Substitutions in a nanobody directed at the KH-like domain of Der

The target is the KH-like domain of the GTPase Der from Nitrobacter winogradskyi.

Target sequence: RRVATALLNRWFQQAVAASPPPAVSGRRLKLNYATQTKARPPSFVVFCSRADAVPESYLRYLVNSLRETFDLAGTPIRITLREKA

Starting nanobody, numbered sequentially along the chain: QLQLQESGPGLVKPSETLSLTCTVSGGSIDDLIDYWGWIRQPPGKGLEWIGHINIRGSKKYNPSLENRVTISVDTSKNQFSLKLSSVTAADTAVYYCARERPRPSGRFGVLVRGQGTLVTVSS

Predicted structure:
Amino acid sequence: RRVATALLNRWFQQAVAASPPPAVSGRRLKLNYATQTKARPPSFVVFCSRADAVPESYLRYLVNSLRETFDLAGTPIRITLREKA
Amino acid sequence: QLQLQESGPGLVKPSETLSLTCTVSGGSIDDLIDYWGWIRQPPGKGLEWIGHINIRGSKKYNPSLENRVTISVDTSKNQFSLKLSSVTAADTAVYYCARERPRPSGRFGVLVRGQGTLVTVSS
């Protein structure tokens, strides 16, 4: 299934605002936007300021929220983090 | 601060439809993450979840009530509603509207709850 980019990013902005990522070693993480790269399996890229600083628990939060919001229960979902250069 | 306020008749006759509206203020009902729901507490009993809806129209109802429940949302009025048909004295309760958030466990947490309104079903 493919999610429209505008709807995906509206979700992304709301999900981050609802539960902002924790500061890591006193540094703020910026999660800039998301894109969907594949529909089967649904595969997404989240652009961020520091991919290595995003806690695994936060990534799991995003996956679960994405799955719930777009009715993807039981669907394998891939999220890849990439740094915005 | 987002606030919720229930409104509707406090007295409903048996066999009729209980109809309540929840008005959202201090924020927007237009949210992709959260659900808007109804909970009730009969006198002397615990809380009973009735159901919820999101702004995309996805809804779920308590199986014990689902044949009689309709929950709807009106984003233009910043409101959502409950209709419970064919009521009996067992439907007498304090009714609360709520903003609910999905949790990683698959359960929902209540973020905001209204003050509650007593609805009595009586002749």
């Amino acid at each position: 299934r493919r999610v429209a980019t505008a709807l995906l990013n509206r979700w992304f902005q709301q999900a981050v605002a609802a539960s902002p990522p924790p500061a890591v070693s006193g540094r703020r993480l910026k999660l800039n936007y998301a894109t969907q790269t594949k529909a089967r399996p649904p595969s997404f890229v989240v652009f961020c300021s520091r991919a290595d600083a995003v806690p695994e628990s936060y990534l799991r939060y995003l996956v679960n929220s994405l799955r719930e919001t777009f009715d993807l229960a039981g669907t394998p979902i891939r999220i890849t983090l990439r740094e915005k250069a | 601060q987002l606030q919720l306020q229930e409104s509707g008749p406090g007295l409903v006759k048996p066999s009729e439809t209980l109809s309540l509206t929840c008005t959202v203020s201090g924020g927007s009902i237009d949210d992709l993450i959260d659900y808007w729901g109804w909970i009730r507490q009969p006198p002397g009993k615990g809380l009973e979840w009735i159901g919820h809806i999101n702004i995309r129209g996805s809804k779920k109802y308590n199986p014990s009530l689902e044949n009689r429940v309709t929950i709807s949302v009106d984003t233009s009025k910043n409101q959502f509603s409950l209709k419970l048909s064919s009521v009996t004295a067992a439907d007498t309760a304090v009714y609360y509207c709520a903003r609910e958030r999905p949790r990683p466990s698959g359960r929902f947490g209540v973020l905001v709850r209204g003050q509650g309104t007593l609805v009595t079903v009586s002749s």

All structures and effects on binding described here are computed predictions, not laboratory measurements.

The first mutant changes D to Q at position 30 in the nanobody's CDR1, where the aspartate forms a salt bridge with target R10. The substitution is predicted to be neutral, so the starting design remains the current lead. Glutamine hydrogen bonds to R10, which may compensate for the lost charge pair.

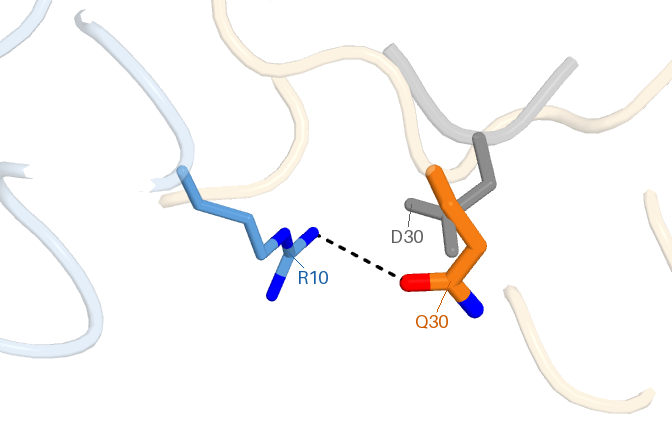
D to Q at position 30 beside target R10, with the old side chain in gray, the new one in orange and the target in blue. Each close-up shows one of several predicted models, with close polar atoms joined by dashes; the text follows the consensus of the predictions, so the two can differ.

The next substitution is I to Y at position 33, a CDR1 residue resting against W11, Q14 and A15 on a target helix. This mutant ranks lower. It has no reliably predicted pose, so contacts cannot explain the result, although the ring may be too bulky for the site.

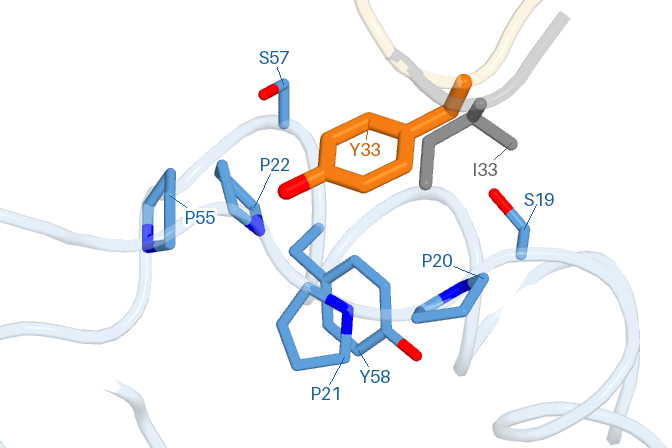
I to Y at position 33, with the old binder overlaid on the new pose near target residues including S19, P20, P55 and Y58.

In CDR2, changing R to Q at position 56 replaces an arginine that hydrogen bonds to the backbone of target T69. The predicted effect is negative. The nanobody's placement is again uncertain, leaving the cause open.

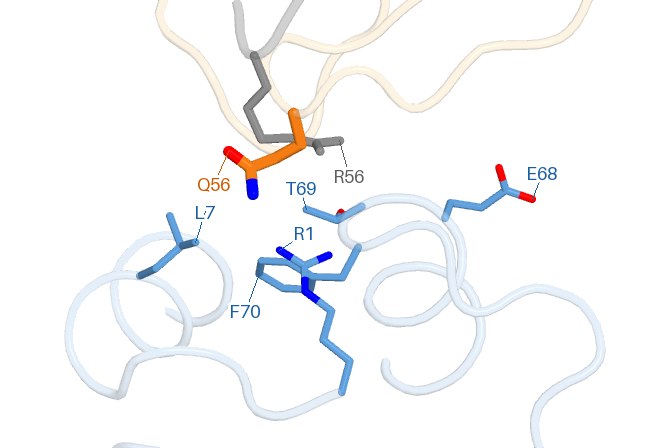
R to Q at position 56, with target R1, L7, E68, T69 and F70.

A double mutant in CDR1 combines D to G at position 31 with Y to F at position 35. The aspartate only grazes target R10 and Q14, while the tyrosine hydrogen bonds to target E68. The pair ranks far higher and becomes the current lead. G31 brushes target Q14 and F35 lies against E68, while in CDR3, P102 and F108 gain contact with target S65 and E68, respectively. Binder D30 loses its salt bridge, and binder R101 leaves target A18. Glycine may free the loop to settle differently, and phenylalanine may suit the carbon stretch of the glutamate side chain, but this mutant cannot separate the two contributions.

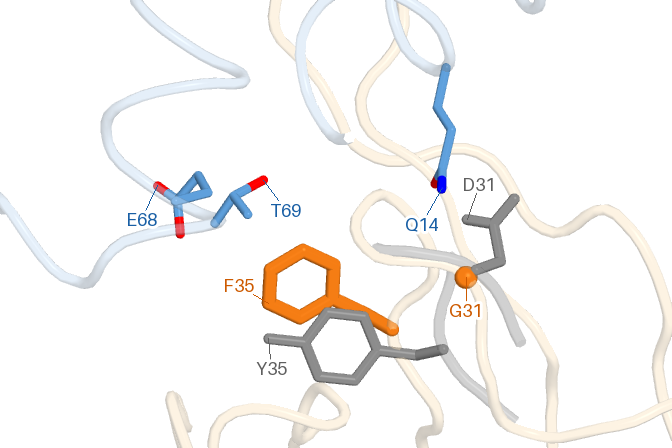
D to G at position 31 and Y to F at position 35, with target Q14, E68 and T69.

On this background, F to Q at position 108 replaces the CDR3 ring that leans on target E68. The change is expected to hurt. Glutamine hydrogen bonds to E68 and binder R101 returns to target A18, but binder K60 loses a salt bridge with E68 and P102 parts from target S65. A polar contact appears to be a poor replacement for the ring.

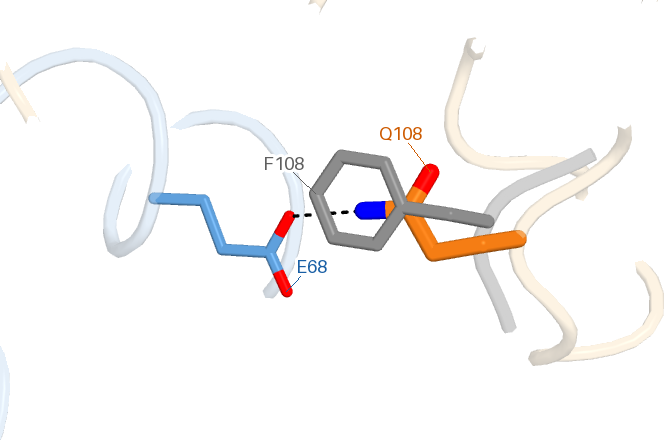
F to Q at position 108, with target E68.

Also in CDR3, P to T at position 104 alters a residue that sits against target Y61. It is predicted to be tolerated and is not carried forward. Threonine instead meets target S57 and makes backbone hydrogen bonds to target R60 and N64, plausibly an even exchange.

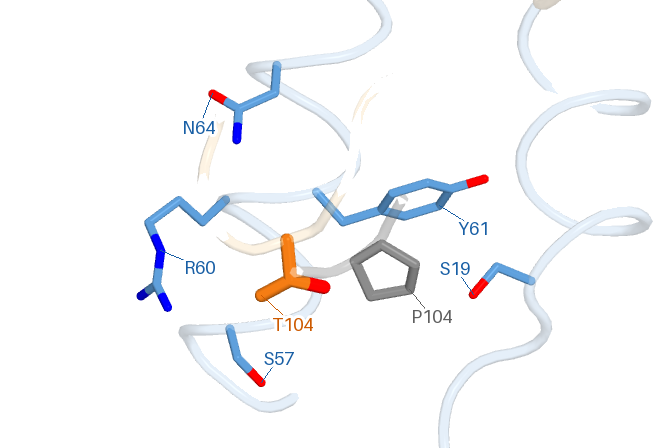
P to T at position 104, with target S19, S57, R60, Y61 and N64.

Changing F to N at position 35 replaces the CDR1 ring that contacts target E68. This is predicted to be deleterious. Asparagine hydrogen bonds to E68, and binder L32 and N54 add hydrogen bonds nearby, yet F108 loses its contact with E68. As at position 108, aromatic packing seems to be worth more than added polar bonds.

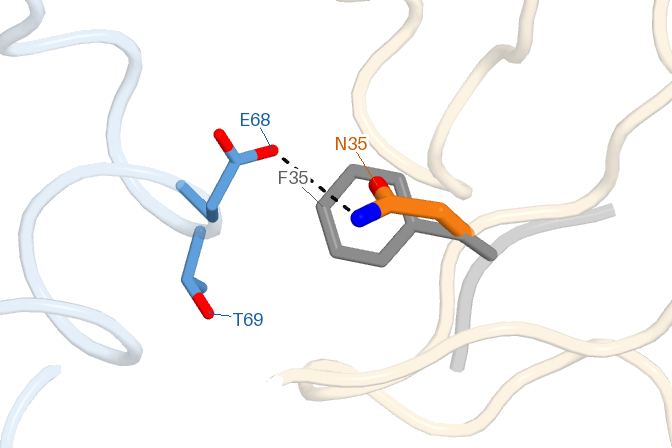
F to N at position 35, with target E68 and T69.

Another mutant carries R to W at position 56. In the current lead, this arginine touches target F70 and lies near target R1, which is also positively charged. The mutant ranks about the same, and arginine is retained. Tryptophan lies against both R1 and F70, and binder D30, F35 and S58 gain contacts. Evidently, trading the charge for a large ring is not enough to raise the ranking.

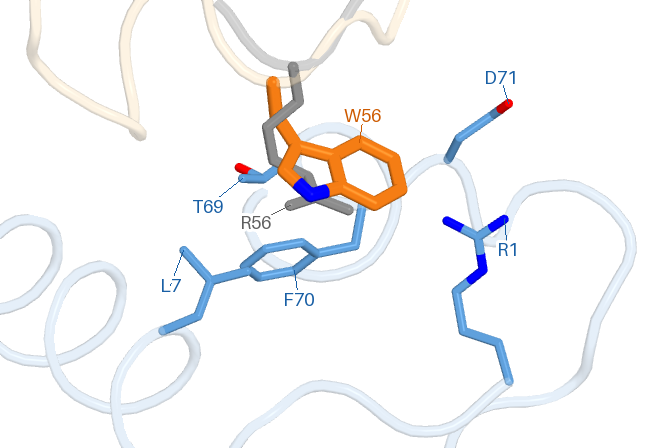
R to W at position 56, with target R1, L7, T69, F70 and D71.

Substituting I to V at position 33 shortens a side chain that now contacts target Q14 and A15. The predicted effect is neutral, and isoleucine stays. Valine keeps both contacts, suggesting that the extra carbon is dispensable. New interactions from binder R101 to target A18, and from binder R107 to target N64 and E68, bring no net gain.

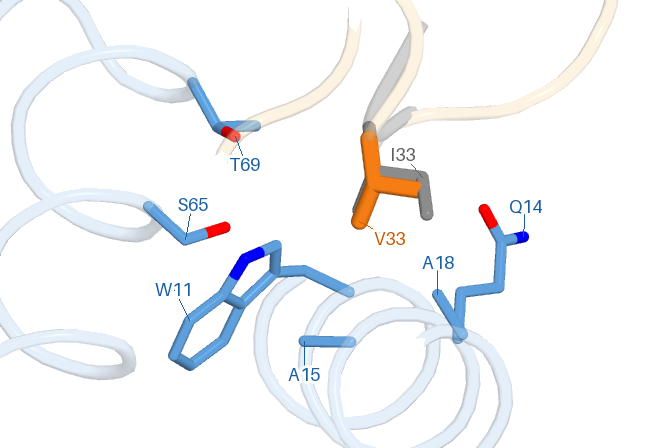
I to V at position 33, with target residues including W11, Q14, A15 and A18.

At the same site, I to L at position 33 presents target Q14 and A15 with a side chain of equal size but different branching. This mutant ranks lower. Leucine still touches both residues and binder R56 reaches target L7, but P104 loses target Y61. Since valine is tolerated and tyrosine is not, the position probably favors a compact side chain branched at the beta carbon.

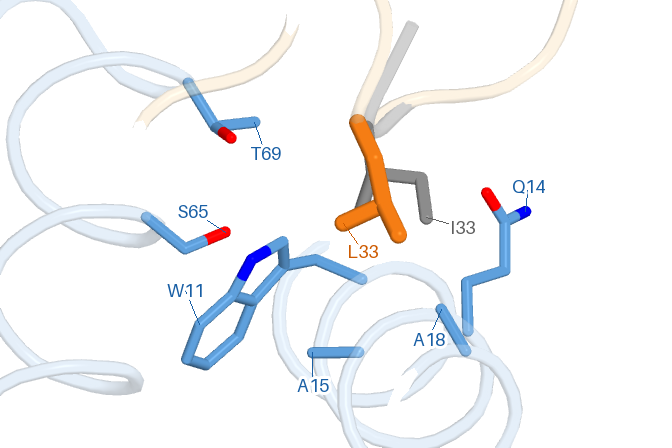
I to L at position 33, with target residues including W11, Q14, A15 and A18.

Back in CDR2, R to L at position 56 replaces the arginine lying against target F70 and close to target R1. The substitution is predicted to be beneficial, and this mutant becomes the current lead. Leucine contacts both L7 and F70 of the target. Glutamine and tryptophan also remove the charge without helping, so the likely advantage is the fit of a medium-sized aliphatic group to this hydrophobic patch.

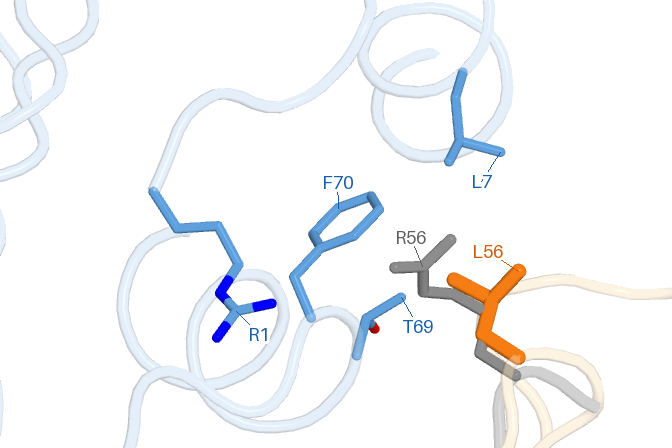
R to L at position 56, with target R1, L7, T69 and F70.

With L56 in place, P to L at position 102 changes a CDR3 residue that touches target S65. It is expected to help slightly and is kept in the current lead. Leucine spans target N64 as well as S65, and binder S58 gains contact with target D71. Broader coverage of the helix may account for the small gain.

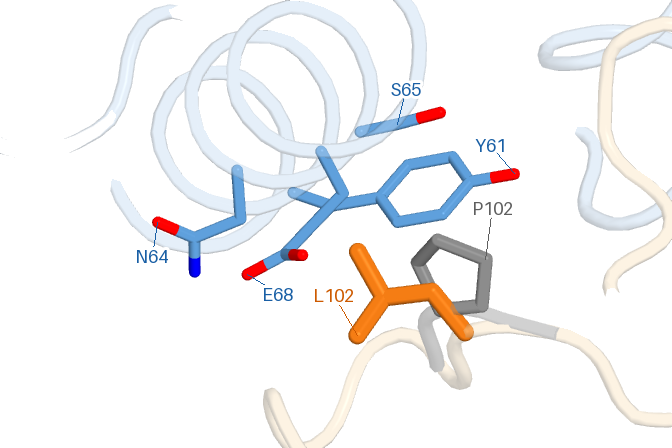
P to L at position 102, with target Y61, N64, S65 and E68.

A further mutant pairs I to V at position 33 with F to Y at position 35, where isoleucine contacts target Q14 and A15 and phenylalanine contacts target E68. Together they are predicted to be neutral, and neither is adopted. Valine preserves its contacts, while tyrosine stays against E68 and hydrogen bonds to the backbone of target E68 and T69. Binder R101 regains target A18, but L56 and S58 lose target L7 and D71. Either ring thus seems acceptable at position 35. This hints that G31 matters in the earlier large gain, although that substitution is never tested alone.

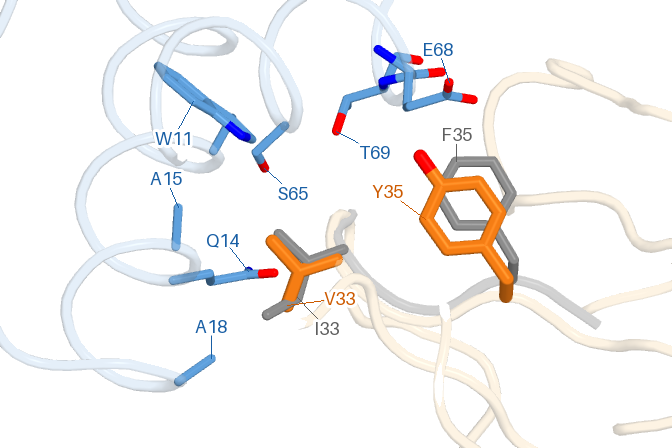
I to V at position 33 and F to Y at position 35, with target residues including Q14, A15, E68 and T69.

Changing G to L at position 57 adds a side chain at a CDR2 site with no consistent target contact. The mutant ranks level with the current lead, which is retained. Leucine finds no stable partner either, which probably explains the lack of effect.

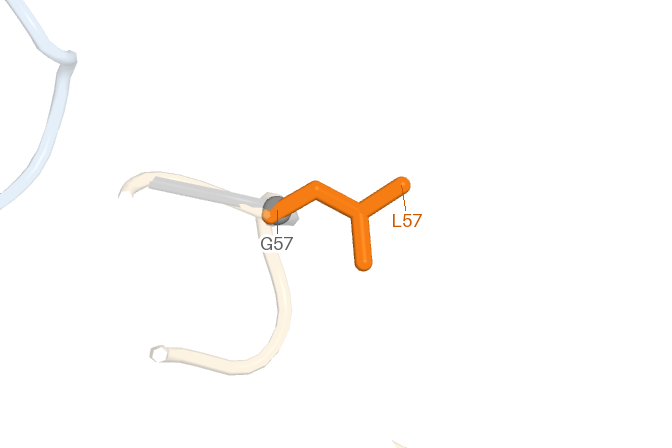
G to L at position 57, with no target residue near enough to be drawn.

The best design overall carries D to G at position 31, Y to F at position 35, R to L at position 56 and P to L at position 102. It ranks far higher than the starting nanobody, and its interface is predicted with confidence.

Final sequence: QLQLQESGPGLVKPSETLSLTCTVSGGSIDGLIDFWGWIRQPPGKGLEWIGHINILGSKKYNPSLENRVTISVDTSKNQFSLKLSSVTAADTAVYYCARERLRPSGRFGVLVRGQGTLVTVSS

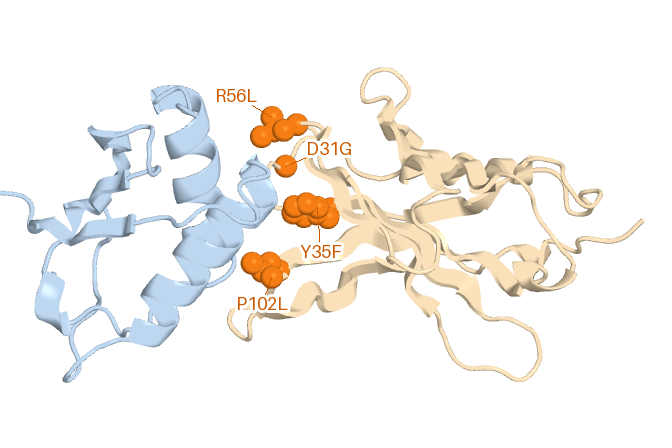
The whole final complex, with the target in pale blue, the binder in pale orange and the side chains that differ from the start as orange spheres.

The predictions favor a largely nonpolar binder surface laid against the target's helices. In CDR1, L32 covers target L7, R10 and W11, while position 33 is best served by isoleucine or valine against target Q14 and A15. Target E68 prefers aromatic rings at binder positions 35 and 108, accompanied by a salt bridge from K60, while binder S58 and N54 hydrogen bond to the target backbone at E68 and T69. Leucine is favored at position 56, against target L7 and F70, and slightly at position 102, against target N64 and S65. Binder positions 30, 57 and 104 tolerate the alternatives tried. The choices to avoid are leucine or tyrosine at position 33 and polar amides at positions 35, 56 and 108, even where they offer a new hydrogen bond.